Target: globin domain-containing protein, from Bacteria (the sequence may be one domain of it): MLSQKSIDIVKSTAPILKQNGLQITNKMYEIMFSNHPEVKEKFDMSAQADGSQPARLASAIYNYASKIDDLSALKPMVERIANRHVQTHVLPEEYSIVGSSLLQAMQDILGEVITDEVMAAWTEAYQALSDIFIAREHDIYQEQKSVIAP

Starting binder: MSPDYREEYRELIEDLRRYVEDPSEEAREELEVALFLFFLDAVLSGDPGAFEAYQEFARELDRAQ

Here is the predicted structure of the unmutated complex.
Amino acid sequence: MLSQKSIDIVKSTAPILKQNGLQITNKMYEIMFSNHPEVKEKFDMSAQADGSQPARLASAIYNYASKIDDLSALKPMVERIANRHVQTHVLPEEYSIVGSSLLQAMQDILGEVITDEVMAAWTEAYQALSDIFIAREHDIYQEQKSVIAP
Amino acid sequence: MSPDYREEYRELIEDLRRYVEDPSEEAREELEVALFLFFLDAVLSGDPGAFEAYQEFARELDRAQ
């Protein structure tokens, strides 16, 4: 469960991430494509065009952390995304593709502002979000196994 | 063949239209969360069309501010 300390840290640091959002997102794509060349190949045209929208990624994690107990507005979207991830065989460890790249980009761009404590808080926040998807995807997979038994 | 992201994108566009016509902090926060989830979906599913749609939507949201 996401701690109140981590929520407070995420809330207090989100504005400076937003202010530096263009640089953070560009760095995130650089890190992600370097670590996952197969992803880069699929997105080359899109990545060249994207210089514009980093702040919202960091802010979305903060807004989610503030409302973790009430996801009613997002439940249909979570359900549809989870089903799509099962159908495309997304593995639980693959959530780190996005999470680790974003977190490393924050540290690379903001340096000493991203202390160990700040990094731990954002890491916990992302894990709380991805665990919602991973748990739902696991349940969907189990349902499919019970229907498709030979 | 990858499952189709277009239903999610249509819903994001509808949410943006509602936000523009009736702005609120709550509506903006929900839209920002939905945008991040769409990005996560696009990257993990490996769908370049979804990723391009994410970038287009993010630009539109920025202009709506």

Every structure, contact and outcome below is computed, not measured in a laboratory, and any of them could be mistaken.

## Mutant 1: F36→M

The parent sequence, the best design so far, is at this point the starting binder. Its F36 lies in the middle of helix 2, against the target's L57, A60, I61, Y126 and L129. The replacement swaps this aromatic ring for methionine's flexible chain. By the model, the mutant is far less likely to bind, and the parent sequence stays. The new interface isn't predicted with enough confidence to read contacts from it. Since methionine is also nonpolar, the missing ring is a plausible reason.

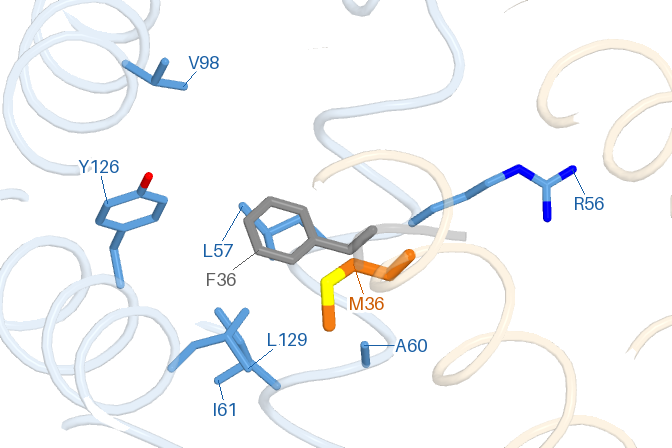
The F36→M replacement, with the old side chain in gray, the new one in orange and the target's residues, including L57, I61, Y126 and L129, in blue. Each close-up shows one of several predicted models, with close polar atoms joined by dashes; only those that persist from model to model count as bonds in the text.

## Mutant 2: E8→I and S45→T

On helix 1, the binder's E8 forms salt bridges with the target's R80 and R84. At the end of helix 2, S45 comes only slightly near the target's T88. Both positions change here. Predicted binding is improved, so both replacements enter the parent sequence. I8 still lies against R80, though without a charge to pair. T45 hydrogen-bonds to R84 and rests on T88, while the unchanged E32 gains hydrogen bonds to the target's S59 and N63. Threonine's extra methyl group may help it settle against T88, but the two replacements can't be given separate credit.

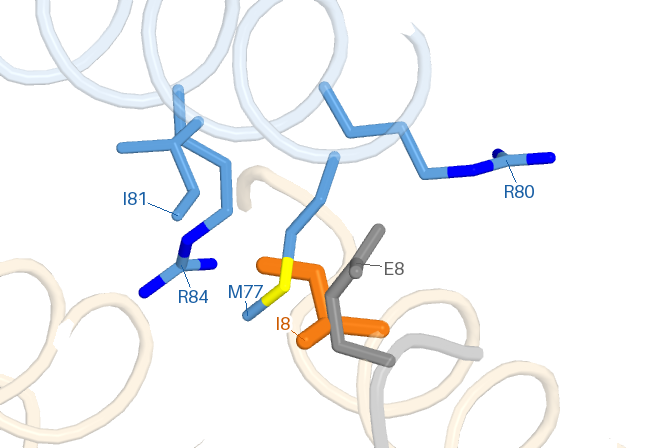
The E8→I replacement, with the target's M77, R80, I81 and R84.

## Mutant 3: Y5→K and E32→D

Y5, on helix 1, makes only slight contact with the target's R84. E32, on helix 2, does much more: a salt bridge with the target's R56, hydrogen bonds to S59 and N63, and packing against N63. With lysine at 5 and aspartate at 32, predicted affinity falls steeply, and the parent sequence is kept. K5 places a positive charge near the positive R84. D32 keeps only slight contact with S59 and A60. Aspartate has the same charge as glutamate on a shorter side chain, so lost reach may be part of the problem, although the two replacements aren't separated.

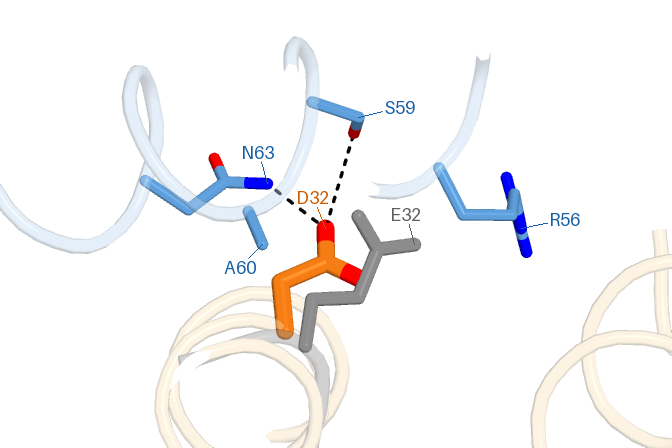
The E32→D replacement, with the target's R56, S59, A60 and N63.

## Mutant 4: Y5→T, T45→E and G46→Q

Y5 again starts with its slight contact to the target's R84. T45 hydrogen-bonds to R84 and packs on T88, and G46, in the loop after helix 2, hardly meets K42. The model rates this triple mutant less likely to bind, and nothing is carried forward. T5 now packs on R84, and Q46 lies along the target's V39 and K42. E45 touches H85 and T88, with a hydrogen bond to T88, but the bond from position 45 to R84 is gone. On balance the contacts grow, so they don't explain the decline.

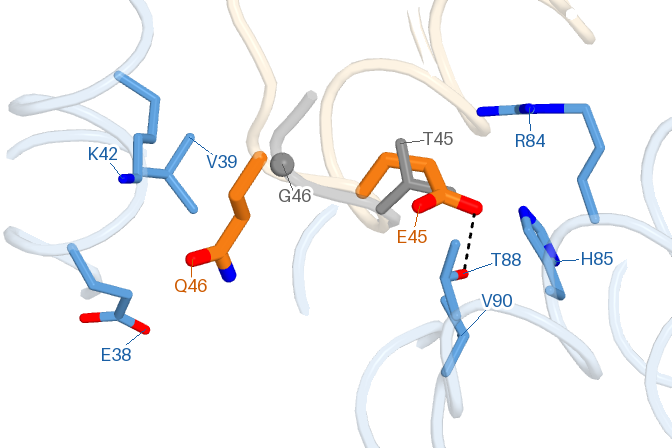
The T45→E and G46→Q replacements, with the target's V39, K42, R84, H85 and T88.

## Mutant 5: E32→V, L44→D and R59→Q

Three binder positions change: E32, with its salt bridge to the target's R56 and hydrogen bonds to S59 and N63; L44, on helix 2, packed among H85, V90 and Y95; and R59, on helix 3, in a salt bridge with the target's D50. Predicted affinity is much lower, and the parent sequence stands. V32 packs on A60 and N63 but cannot pair with R56. D44 touches Y95 and I97 and hydrogen-bonds to the backbone of S96 and I97, while Q59 finds no lasting partner. A charged aspartate probably suits the largely nonpolar site around L44 poorly, but the loss belongs to the three together.

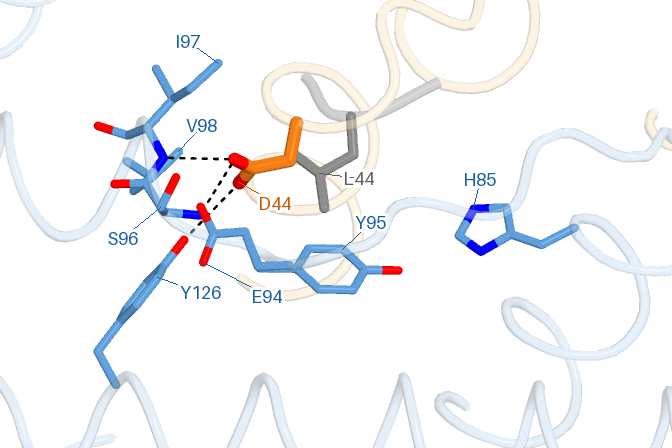
The L44→D replacement, with the target's H85, Y95, S96 and I97.

## Mutant 6: T45→H

This mutant changes only T45, which hydrogen-bonds to the target's R84 and rests on T88. Predicted binding is strongly reduced, and threonine stays in the parent sequence. H45 still packs on T88 but has no bond to R84. Nearby, the binder's L44 loses its contact with the target's H85. Histidine is much bulkier than threonine, which may disturb this corner.

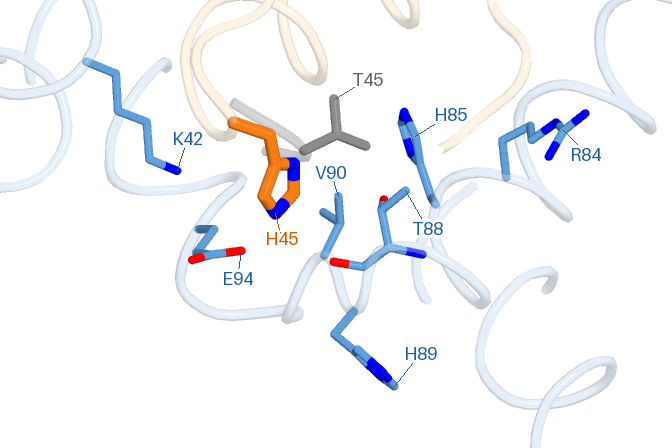
The T45→H replacement, with the target's R84, H85, T88 and V90.

## Mutant 7: F38→L, L40→Y and T45→S

All three positions are on helix 2. F38 packs on the target's M77, L40 sits among Y95, V98 and F133, and T45 holds R84 and T88 as before. Together, the replacements make the mutant far less likely to bind, by the model, so none is kept. L38 still meets M77. Y40 keeps its old neighbors, adds L129 and gains a hydrogen bond to S130. S45 keeps the bond to R84 but loses T88. The changed residues lose little, and their contacts don't account for so large a drop.

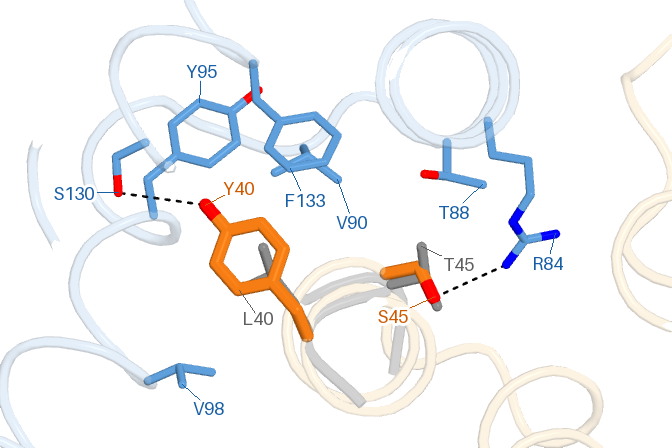
The L40→Y and T45→S replacements, with the target's R84, T88, Y95, V98, S130 and F133.

## Mutant 8: E11→D, E29→I and E52→A

E11, on helix 1, forms a salt bridge with the target's R80, and E29, on helix 2, forms one with K67. E52, on helix 3, has no steady contact with the target. Predicted affinity is higher with all three replaced, and all three join the parent sequence. D11 retains the salt bridge to R80. I29 gives up its charge pair and packs against N63 and K67 instead, while A52 still touches nothing steadily. The binder's R28 now hydrogen-bonds to N63 and no longer crowds the like-charged R56. Isoleucine may pack well against the nonpolar part of K67's side chain, though the gain can't be divided among the three.

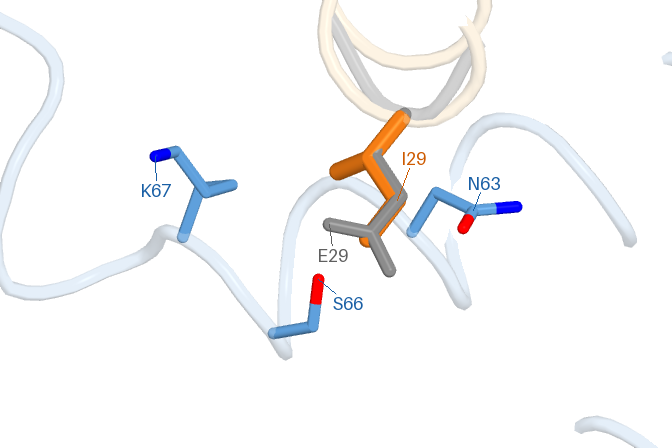
The E29→I replacement, with the target's N63, S66 and K67.

## Mutant 9: R28→Q, A42→W and Y54→L

On helix 2, R28 hydrogen-bonds to the target's N63, and A42 comes only slightly near F43. On helix 3, Y54 brushes Y29, Q53 and L57. Changing all three greatly reduces predicted binding, and the parent sequence is unchanged. The model gives no trustworthy placement for the new side chains, so there are no new contacts to compare. Tryptophan is far larger than alanine and may not fit at 42, but this mutant cannot show which replacement does the harm.

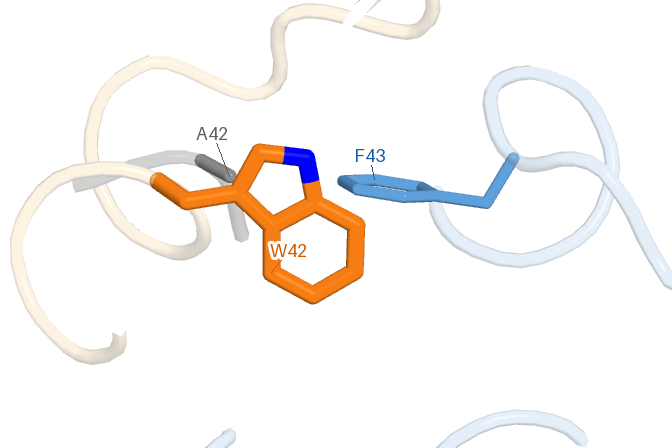
The A42→W replacement laid onto the earlier design's pose, with the target's F43.

## Mutant 10: E7→A, F39→I and Q55→L

E7, on helix 1, forms a salt bridge with the target's R80. F39, on helix 2, is surrounded by M28, Y29, M32, L57 and V98. Q55, on helix 3, packs on Q53. Once these become alanine, isoleucine and leucine, predicted affinity falls sharply, and the parent sequence remains. A7 touches R80 without a charge to offer, L55 has only slight contact with Q53, and I39 has no steady contact at all. Isoleucine is nonpolar but lacks phenylalanine's ring, which may be what this pocket needs.

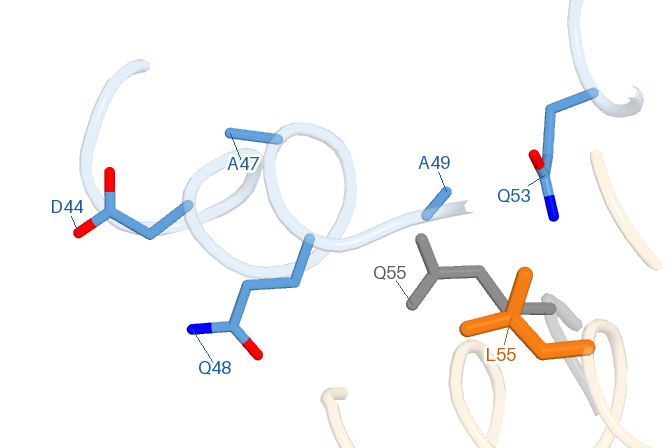
The Q55→L replacement, with the target's Q48, A49 and Q53.

## Mutant 11: F39→S

Here F39 changes alone, leaving the same five target neighbors: M28, Y29, M32, L57 and V98. The mutant is much less likely to bind, by the model, and phenylalanine stays. S39 reaches none of the five. Elsewhere, R28 loses its hydrogen bond to the target's N63, and E32 loses its own to S59. A small polar side chain probably cannot replace a large aromatic one in such a greasy pocket.

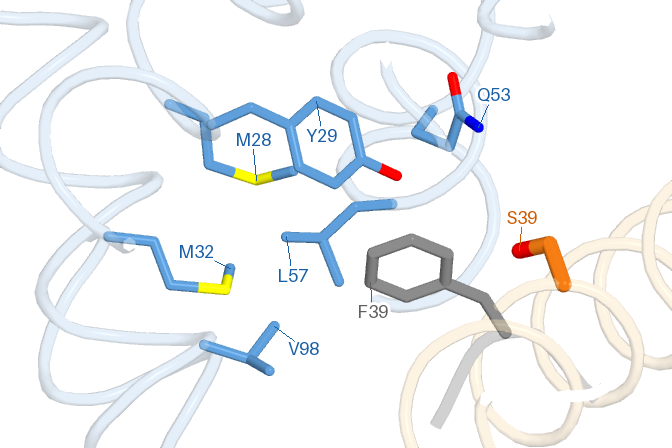
The F39→S replacement, with the target's M28, Y29, M32, L57 and V98.

## Mutant 12: L35→D and A58→K

L35, on helix 2, packs on the target's R56 and A60. A58, on helix 3, also lies against R56. With both replaced, predicted binding is reduced, and neither change is carried forward. D35 does gain a salt bridge with R56, but it gives up A60. K58 turns to Q53, and the binder's R28 loses its hydrogen bond to N63. The new charge pair apparently doesn't repay what the two replacements disturb together.

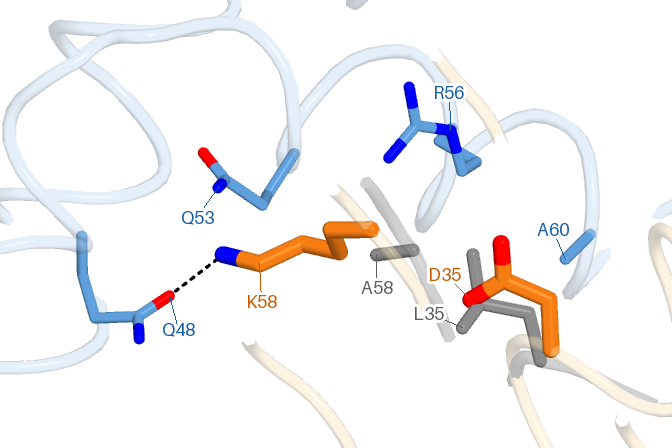
The A58→K and L35→D replacements, with the target's Q53, R56 and A60.

## Mutant 13: E26→M, E32→K and L44→M

All three sit on helix 2. E26 makes slight contact with the target's K67. E32 pairs with R56, hydrogen-bonds to S59 and to the backbone of A60, and packs on S59 and N63. L44 packs among H85, V90, E94 and Y95. Predicted affinity is lower for this mutant, so the parent sequence holds. M26 moves onto D70. M44 keeps all four neighbors, and its backbone hydrogen-bonds to K42. K32 keeps only a slight contact with S59. Reversing the charge at 32, opposite the positive R56, is the likeliest cause, though it isn't tested alone.

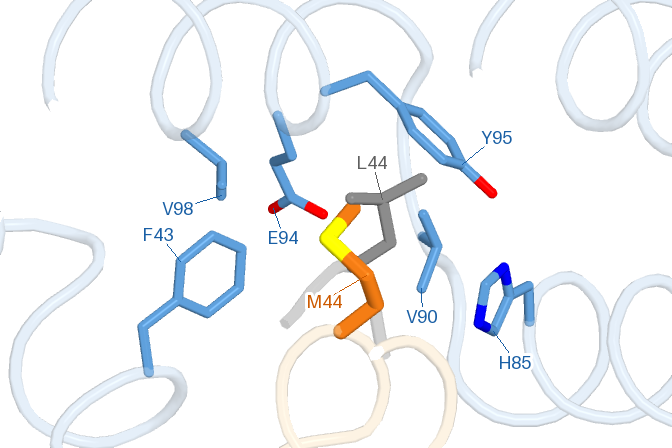
The L44→M replacement, with the target's H85, V90, E94 and Y95.

## Mutant 14: Q55→Y

Q55, on helix 3, packs on the target's Q53, and tyrosine takes its place. Predicted binding is essentially unchanged, and glutamine is retained. Y55 keeps Q53 and adds F43. Meanwhile, R28 loses its hydrogen bond to N63, and E32 loses its hydrogen bond to the backbone of A60. The added aromatic contact may simply be offset by these losses.

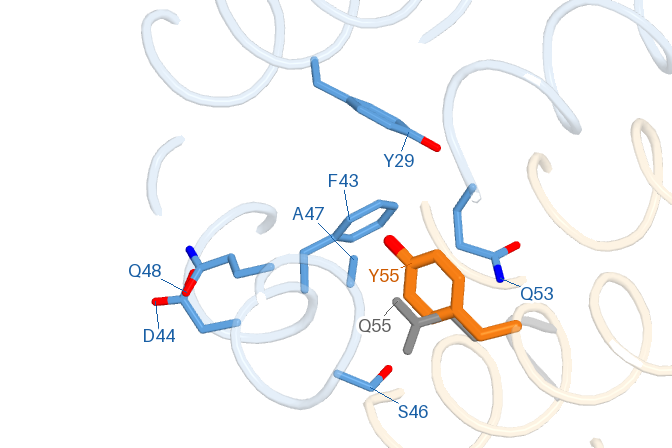
The Q55→Y replacement, with the target's F43 and Q53.

## Mutant 15: L12→V, A34→E and F39→L

L12, on helix 1, and A34, on helix 2, both pack on the target's M77, while F39 fills its pocket of M28, Y29, M32, L57 and V98. The triple replacement leaves predicted affinity far lower, and the parent sequence continues. V12 barely reaches M77, and E34 lies on L74 and M77. L39 leaves all five former neighbors and packs on Q53. Like isoleucine, leucine is nonpolar without being aromatic, so the ring again looks important at 39, although three changes share this result.

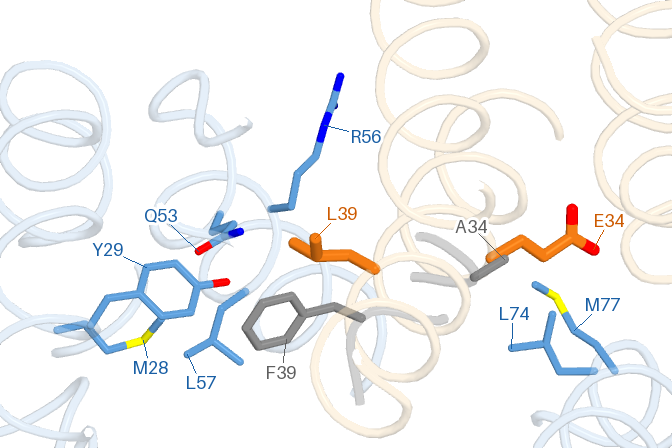
The F39→L and A34→E replacements, with the target's M28, Y29, Q53, L57, L74 and M77.

## Mutant 16: L61→A

Near the end of helix 3, L61 packs on the target's R56. Trimmed to alanine, the mutant is far less likely to bind, by the model, and leucine stays. A61 keeps only a slight contact with R56. Farther away, L12 loses M77, and R28 loses its hydrogen bond to N63. Alanine's smaller surface may explain the local loss, but one weakened contact seems too little to explain the whole drop.

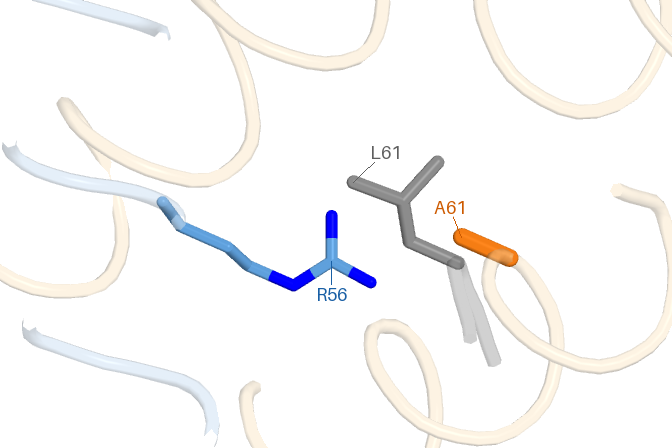
The L61→A replacement, with the target's R56.

## Mutant 17: D41→Y

D41, on helix 2, packs on the target's I81 and R84 and forms a salt bridge with R84. Replacing it with tyrosine lowers predicted affinity, and aspartate remains in the parent sequence. Y41 covers I81, R84 and also H85, but it has no negative charge for R84. The binder's T45 loses its hydrogen bond to the same arginine. Here the charge seems worth more than the extra surface.

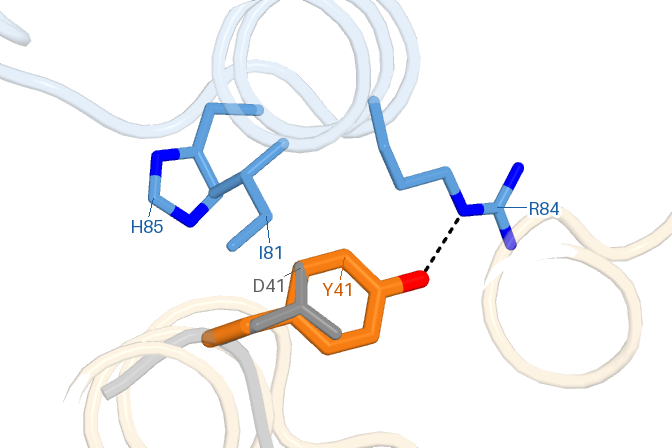
The D41→Y replacement, with the target's I81, R84 and H85.

## Mutant 18: R59→Q

In the current parent sequence, R59, on helix 3, has only a slight contact with the target's Q53. Its replacement by glutamine makes practically no difference to predicted binding, and arginine is kept. Q59 has the same slight contact. With so little at stake in either form, a flat result is unsurprising.

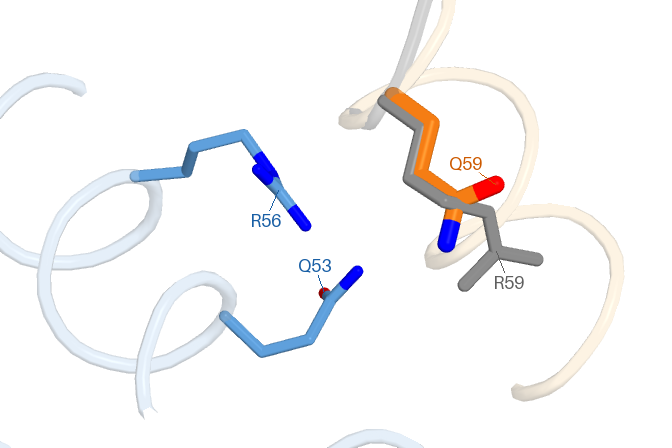
The R59→Q replacement, with the target's Q53 and R56.

## Mutant 19: M1→S

M1, in the loop that begins the binder, has no steady contact with the target. Serine there makes the mutant more likely to bind, by the model, and the replacement is carried forward. S1 comes only slightly near the target's Q87, which is too little to explain the gain.

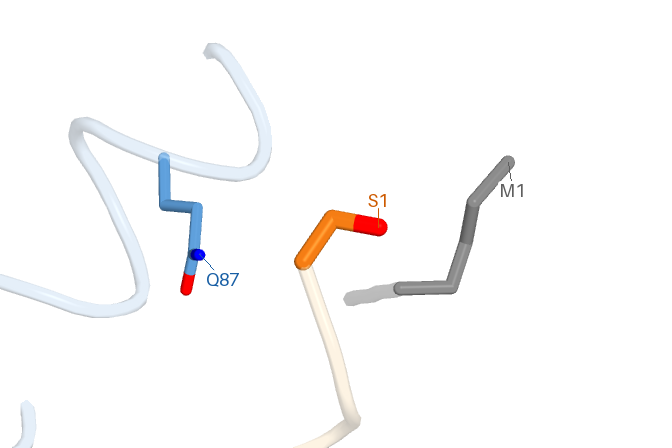
The M1→S replacement, with the target's Q87.

## The final design

The last mutant is the overall best. It carries M1→S, E8→I, E11→D, E29→I, S45→T and E52→A, and its predicted affinity is far higher than the starting binder's.

Final binder: SSPDYREIYRDLIEDLRRYVEDPSEEARIELEVALFLFFLDAVLTGDPGAFAAYQEFARELDRAQ

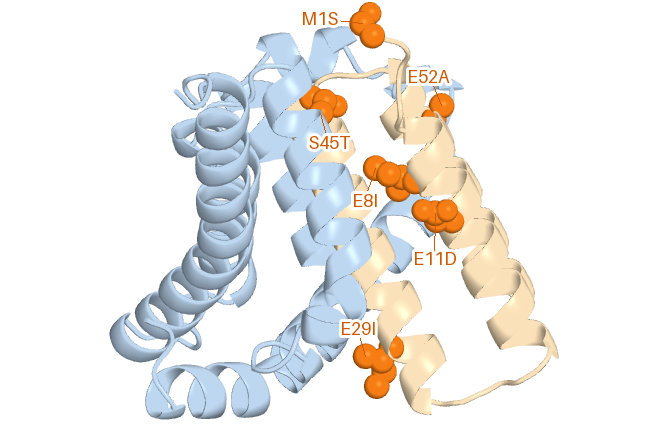
The whole final complex, with the target in pale blue, the binder in pale orange and the side chains that differ from the start as orange spheres.

## What this target wants from a binder

The predictions favor a binder whose helix 2 carries a greasy, partly aromatic face. F39 matters most clearly: serine alone is heavily penalized, and isoleucine and leucine also fail, though in company. F36 should stay aromatic too, since even methionine is costly. L44 belongs among H85, V90 and Y95, where a charge looks unwise. On helix 3, L61 needs its full size against R56.

Around that face, the target offers positive charges. D41 suits R84, and glutamate at 32 suits R56. Aspartate, valine and lysine at 32 all accompany losses, but never alone. Not every acid is needed: isoleucine at 8 and 29 appears in improved designs, again alongside other changes. At 45, threonine is favored. Histidine alone is much worse, and glutamate and serine do no better within their groups.

Positions 55 and 59 look more tolerant, as Q55→Y and R59→Q change little. What to avoid is small or polar side chains in the F39 pocket, and probably added positive charge facing R56 or R84. More contacts do not guarantee a better prediction, as mutants 4 and 7 show.